The binder covered a mostly helical surface of a DUF4174 domain-containing protein from Planctomycetota, a patch of aromatic and aliphatic side chains bordered by polar residues and a glutamine-rich loop. All structures and changes in binding described here were computed, not measured.

Target: MLTSLTLLLLMDPSVGVQSQQVAANLPTHFTSYTLAYREAQRSKKPLLVVLNPGEESSEVPVHLEDVRKTQQRRKLLERFVVVEIDTSTSHGQTVHKLFENKPLPHVAVIEREQQWQVFRTSRKLQGEDWNKILQTFQNGDRTASLNLDVQLQCPT

Starting 67-residue minibinder: GLRERHRELRERMRRPRSPEVRALYSRFERLYRRAMAEDPSGKNPSYEVVAAAVELADALRAEEAAQ

In silico complex, binder last:
Amino acid sequence: MLTSLTLLLLMDPSVGVQSQQVAANLPTHFTSYTLAYREAQRSKKPLLVVLNPGEESSEVPVHLEDVRKTQQRRKLLERFVVVEIDTSTSHGQTVHKLFENKPLPHVAVIEREQQWQVFRTSRKLQGEDWNKILQTFQNGDRTASLNLDVQLQCPT
Amino acid sequence: GLRERHRELRERMRRPRSPEVRALYSRFERLYRRAMAEDPSGKNPSYEVVAAAVELADALRAEEAAQ
Repeated sequence: MLTSLTLLLLMDPSVGVQSQQVAANLPTHFTSYTLAYREAQRSKKPLLVVLNPGEESSEVPVHLEDVRKTQQRRKLLERFVVVEIDTSTSHGQTVHKLFENKPLPHVAVIEREQQWQVFRTSRKLQGEDWNKILQTFQNGDRTASLNLDVQLQCPT
Repeated sequence: GLRERHRELRERMRRPRSPEVRALYSRFERLYRRAMAEDPSGKNPSYEVVAAAVELADALRAEEAAQ
């Protein structure tokens, strides 16, 4: 009953969302929030959550392959468990609701103890923004905060 | 918010459910109560309770689809 999602991690087509071992795939890249959460909790890594619109939407998704284009960002991404959620799926709709149905695409970072969301945004992100996000949160510290160009979700 | 998600999941538990789904609900309920005690507004939930809610919702959906 509890093993239904393992198949996605073992079958890696060359597509960036599910592709393996080439440019688009990292060992910690998930499409199931439940599996990503378990891995982030086990490994004590921050969780990078990317909520994307479905293929039929006019909204432009975050393309993780573009985030991975520089060696610096690829190295930084190794410090995270990454989950990409297709919000057009039933699972994705559930996750989106729990992230308050923020405008898509939506990006969030959960600290390494999986208790606090330390960052979230629906703004369009450029490569420089990604550098700042990944650098700021790579250690998964609960007290990390981001620079001026990206808005923090106020937790109080 | 989290309170609304709790209400939705609680409503779906009114039908008979498998032992596995009931166990997931019991864990979610405990984590929910703890989260609400820590922050009664429900605006900044522990992401432990968020993960429990996702797992329960997926299990409910799978069970309902089998009917």

The binder's third helix lay across the target's Y33, Y37, V95, L98 and F99, reaching Q115 at one end and H91 at the other. Its first helix touched the target's K97 and L98. Every swap was made in the binder, and each mutant was compared with the parent, the best design so far.

## Y47E and E55I

This mutant ranked far lower, with no reliable pose. In the third helix, Y47 had packed against the target's F99, I110, Q115 and Q117, while E55 formed a salt bridge with target R38. Putting charge in a greasy site or removing an ion pair could each have done the damage.

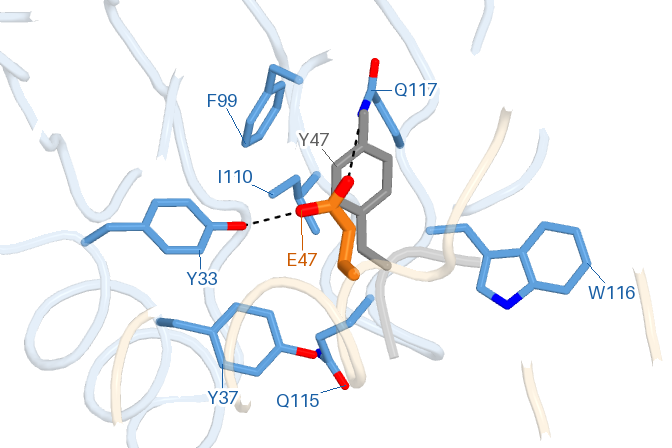
Y47E near target F99, I110 and Q115, with the old side chain gray, the new one orange and target residues blue. Dashes in these pictures mark polar contacts in a single prediction; the description keeps to bonds found in a majority of the models.

## V54T and D58R

Together, V54T and D58R ranked far lower and left the pose uncertain. V54 had rested on the target's Y33 and V95, where a hydroxyl may be unwelcome. Arginine also reversed the charge of D58, which had hydrogen-bonded to target H91.

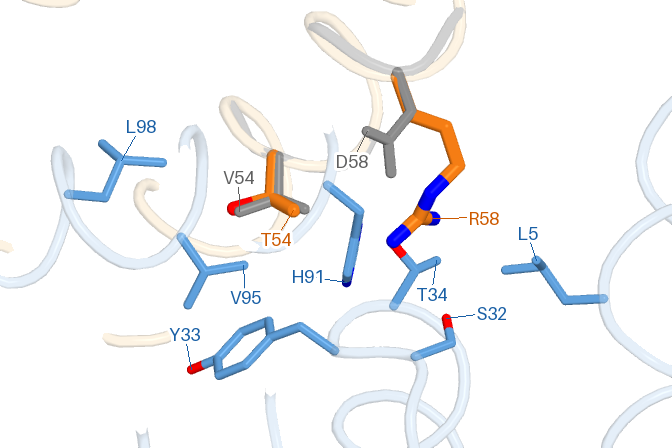
V54T and D58R, laid onto the parent's pose, near target Y33, H91 and V95.

## D58T

On its own, D58T ranked far lower, again without a dependable pose. Threonine is shorter and neutral, so it probably could not replace the carboxylate's hydrogen bond to target H91.

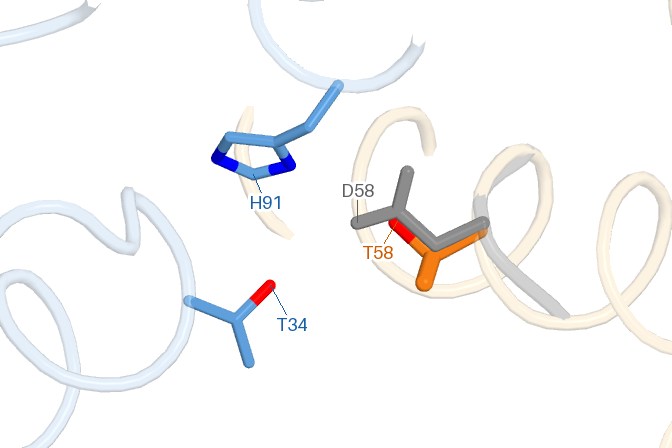
D58T, laid onto the parent's pose, beside target T34 and H91.

## A51K

Lysine at 51 sent the design far lower, and no convincing complex emerged. A51 had sat against the target's Y37, likely leaving little room for a long, charged side chain.

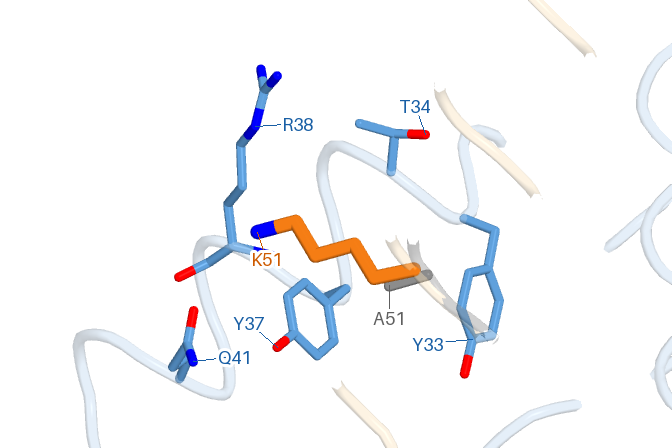
A51K, laid onto the parent's pose, near target Y33, Y37 and R38.

## E38I and Y47H

This pair ranked higher and became the parent. H47 kept tyrosine's packing on target F99, I110 and Q115 and its backbone bond to Q115, but hydrogen-bonded to Y33 instead of Q117. The binder's S46 switched its hydrogen bond from target Q115 to the backbone of Q114. Binder position 38, in the second helix, made no lasting contact either way, so histidine is the likelier cause, though it was not isolated.

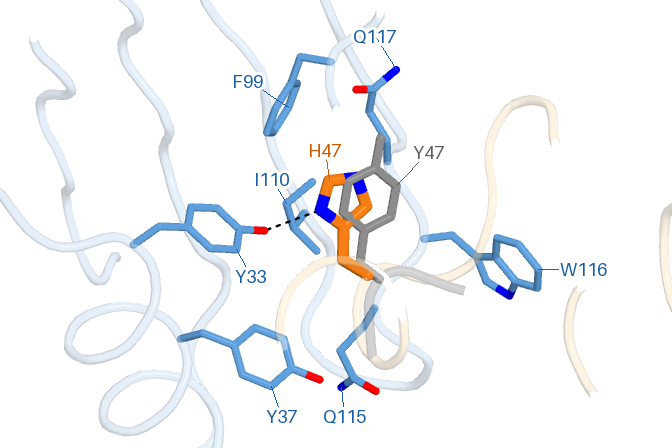
Y47H among target Y33, F99, I110 and Q115.

## N44V and E48M

The mutant carrying N44V and E48M ranked far lower. Both original residues had only grazed the target. Loop residue V44 now packed on target W116, and M48 packed on Q115 with a backbone bond to Q114. The binder's S46 lost its bond to Q114, which may have outweighed those gains.

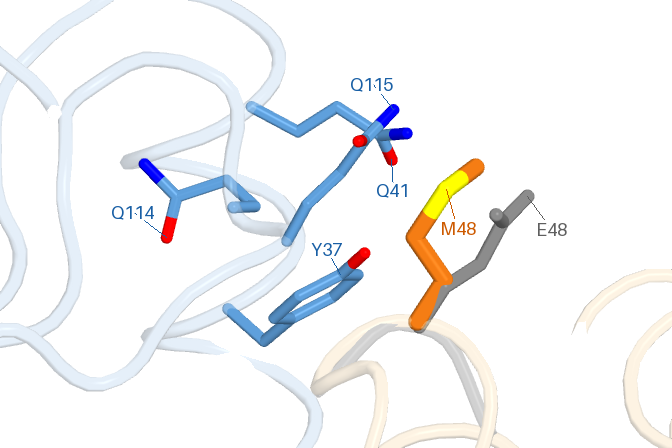
E48M near target Y37, Q114 and Q115.

## E48M and D58P

Combining E48M with D58P also ranked far lower, with no trustworthy pose. Methionine replaced a marginal contact. Proline removed the hydrogen bond to target H91 and may have distorted the third helix.

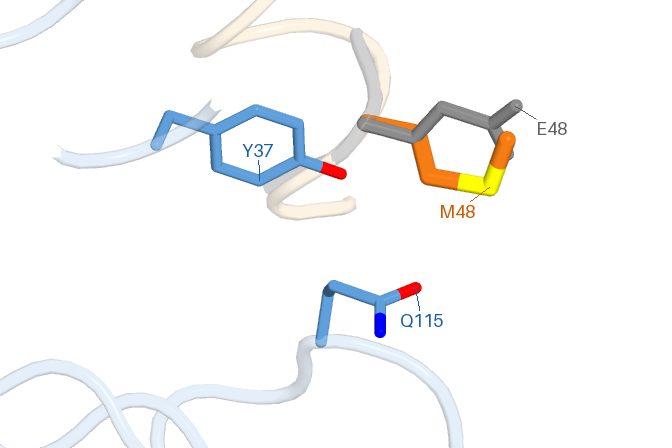
E48M, laid onto the parent's pose, beside target Y37 and Q115.

## H47I

The single swap H47I ranked far lower. Isoleucine packed on target Y37, I110 and Q114 through W116, but gave up the F99 contact and the bonds to Y33 and Q115. Binder S46 also let go of Q114. The site appears to favor a flat ring with a polar group over branched hydrophobic bulk.

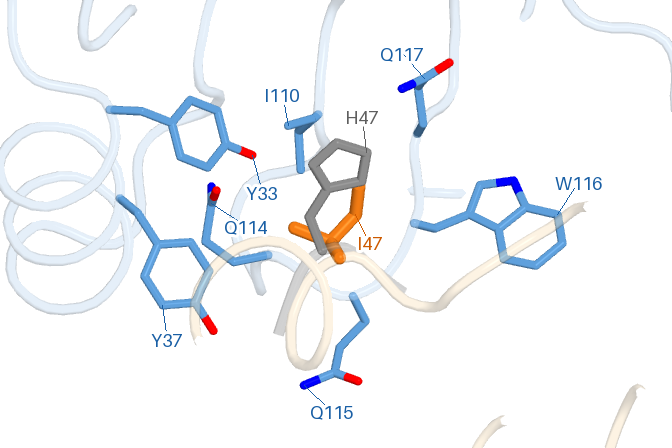
H47I among target Y33, Y37, I110 and Q115.

## K43M and A51V

With K43M and A51V, the design fell far lower and lacked a credible pose. Loop residue K43 had only brushed target E100. Valine may have crowded target Y37, where alanine had fitted, but the two effects cannot be separated.

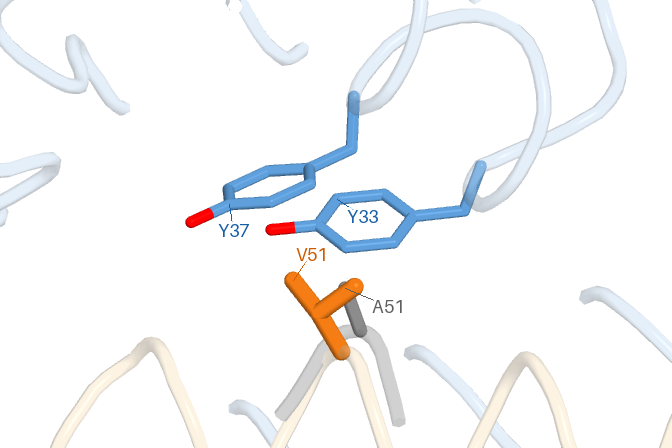
A51V beside target Y33 and Y37.

## R5W and V54L

These two swaps ranked far lower, with no settled pose. In the first helix, R5 had packed on target K97 and L98, despite sharing the lysine's charge. V54 had fitted against target Y33 and V95. Either larger replacement could have prevented close approach.

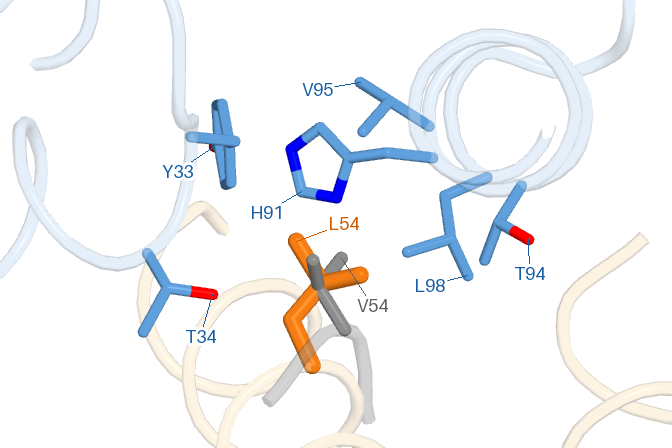
V54L near target Y33, V95 and L98.

## R14K and E48D

The R14K, E48D mutant ranked higher and was carried forward. Position 14, in the first helix, had no persistent target contact before or after. D48 made a backbone hydrogen bond to target Y37, which glutamate had only skimmed. That is a plausible source of the gain, though neither swap was tested alone.

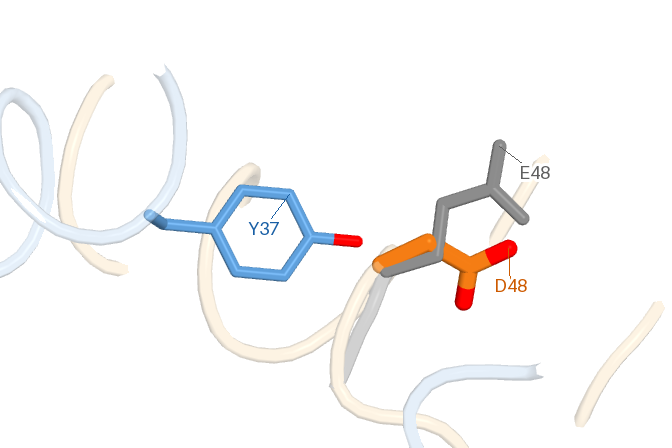
E48D beside target Y37.

## H47S and D58Y

Pairing H47S with D58Y ranked far lower, and the pose was unreliable. Serine removed the ring that had packed on target F99 and I110, while tyrosine replaced the carboxylate facing target H91. Either loss might have sufficed.

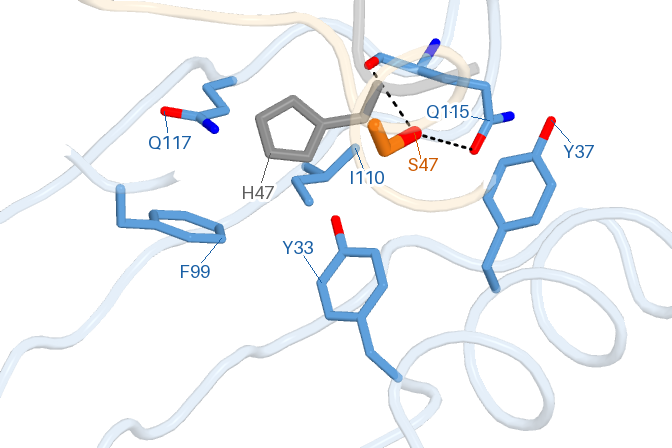
H47S near target Y33, F99 and I110.

## H47Y and A51Y

Two tyrosines, at 47 and 51, ranked far lower. Y47 regained its bond to target Q117 and lost histidine's bond to Y33. Y51 spread across target T34, Y37 and R38, hydrogen-bonding to R38. The added contacts do not explain the drop, though strain from the bulk at 51 is possible.

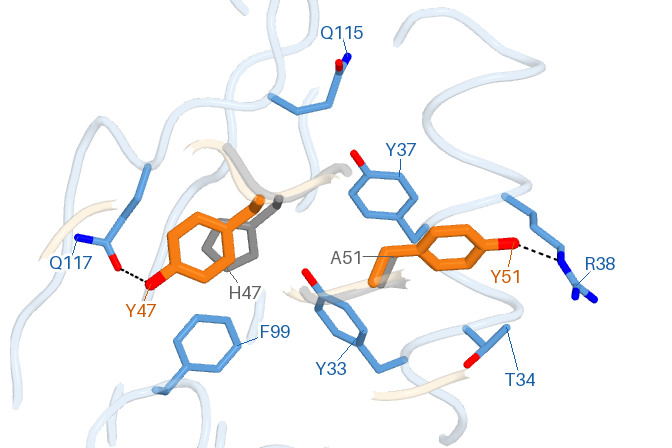
H47Y and A51Y near target Y33, Y37, R38 and F99.

## R5Y and V54S

This combination ranked far lower. Y5 kept arginine's packing and added target T94. S54 traded valine's packing on target Y33 and V95 for a hydrogen bond to T34, probably a poor exchange. Binder S46 also lost its bond to target Q114, and D58 stopped packing on H91.

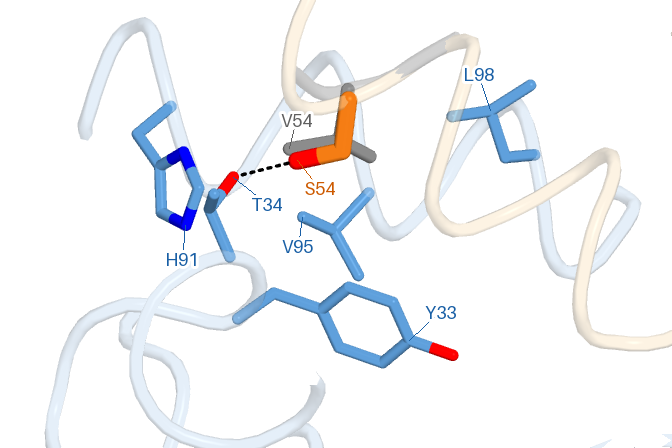
V54S near target Y33, T34 and V95, with the old binder laid onto the new pose.

## R5H and V50W

R5H with V50W came out far lower. H5 still packed on target K97 and L98, and W50, in the third helix, added F99 to valine's L98 contact. Binder E8 even gained a salt bridge with target K97. The contacts leave this result unexplained, although tryptophan may have been too large.

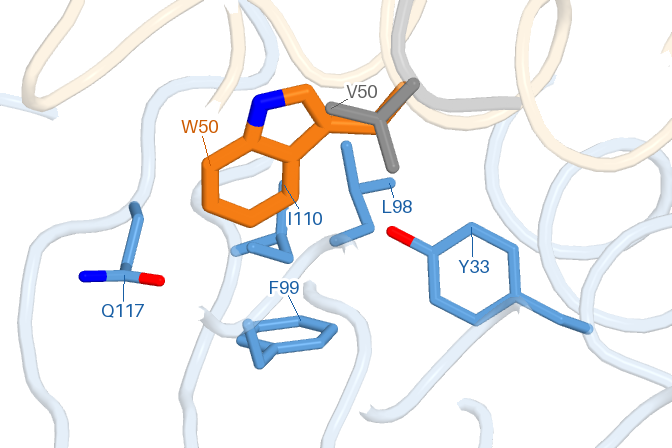
V50W near target Y33, L98 and F99.

## R10A

R10A ranked about level with the parent and was not kept. Neither side chain at this first-helix position held a contact with the target.

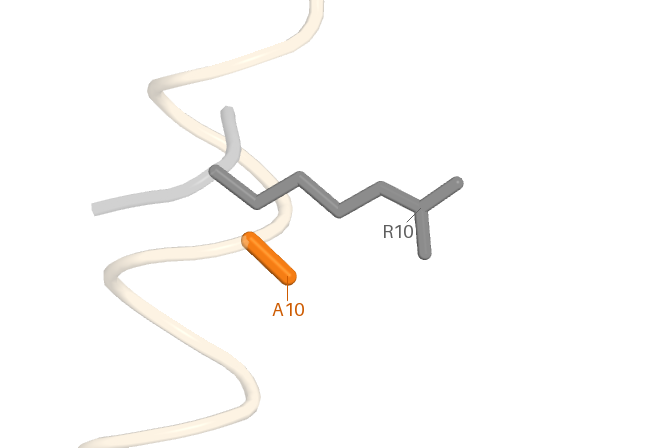
R10A, with no target residue close enough to draw.

## R5V

Valine at 5 ranked higher, giving a new parent. It preserved the packing on target K97 and L98, while binder E8 gained a salt bridge to K97 and G1 a backbone hydrogen bond to it. A compact, neutral side chain probably let the helix settle beside the lysine. Charge removal guaranteed nothing, since the paired mutants with rings at 5 had all ranked far lower.

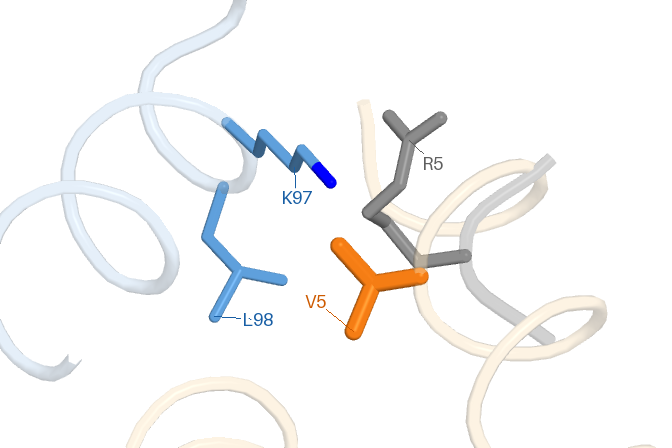
R5V against target K97 and L98.

## N44T and D58T

Threonines at 44 and 58 ranked far lower. Position 44 remained marginal, while T58 scarcely reached target H91 and lost the hydrogen bond, consistent with the earlier D58T result. Binder S46 also lost its hold on target Q114 and W116.

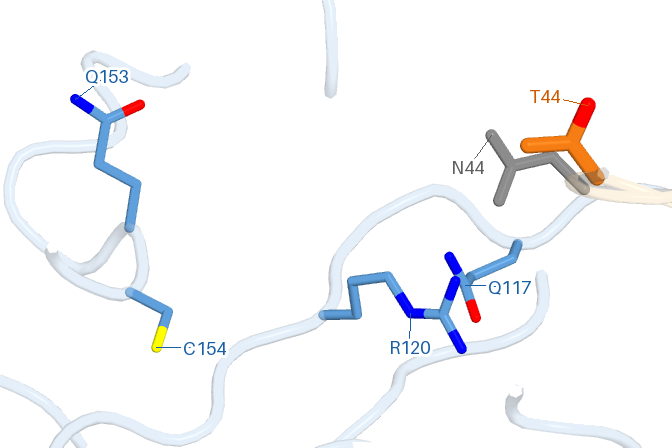
N44T near target Q117 and R120.

## S46W

S46W ranked far lower. In the loop before the third helix, serine had bonded to the backbone of target Q114 and packed on W116. Tryptophan packed on target L98 instead, and binder H47 lost its F99 contact and backbone bond to Q115. The large ring apparently unseated this end of the helix.

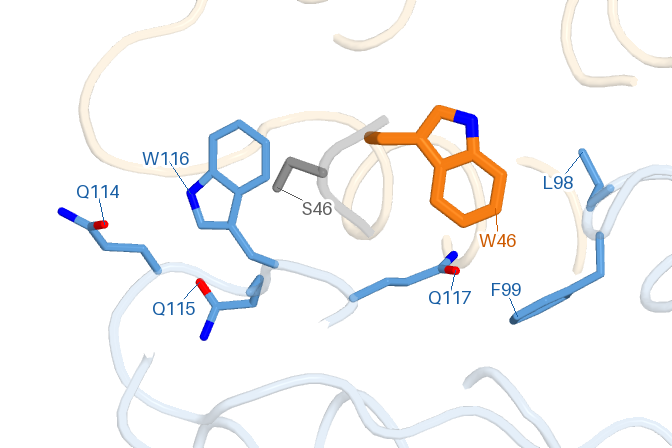
S46W near target L98, Q114 and W116.

## What the predictions favor

The best design was the R5V mutant, which also carried R14K, E38I, Y47H and E48D. It ranked far higher than the start and had a confidently predicted interface.

Final sequence: GLREVHRELRERMKRPRSPEVRALYSRFERLYRRAMAIDPSGKNPSHDVVAAAVELADALRAEEAAQ

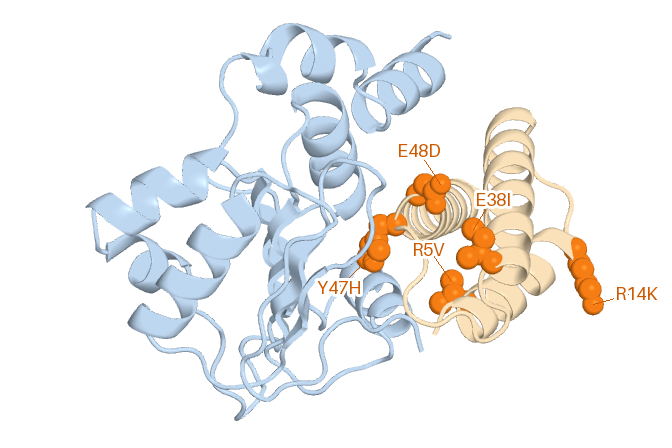
The final complex, with the target pale blue, the binder pale orange and side chains changed from the start as orange spheres.

The predictions favor a close-fitting third helix with small hydrophobic residues in the middle: A51 against target Y37, and V50 and V54 against the Y33, V95 and L98 patch. At one end, they favor a polar ring at 47, with histidine reaching target Y33, flanked by serine at 46 for the Q114 backbone and perhaps aspartate at 48. At the other, they favor aspartate at 58 for target H91. The binder's E55 and R61 kept their polar links to target R38 and T94, though their importance was not isolated. Beside target K97, the preference is for a compact, neutral residue at 5, with E8 supplying the opposite charge.

The changes to avoid are bulk at 46 or 51, an aliphatic residue at 47 and loss of the carboxylate at 58. Paired swaps also caution against enlarging 50 or replacing valine at 54. Extra contacts alone did not ensure better predicted binding.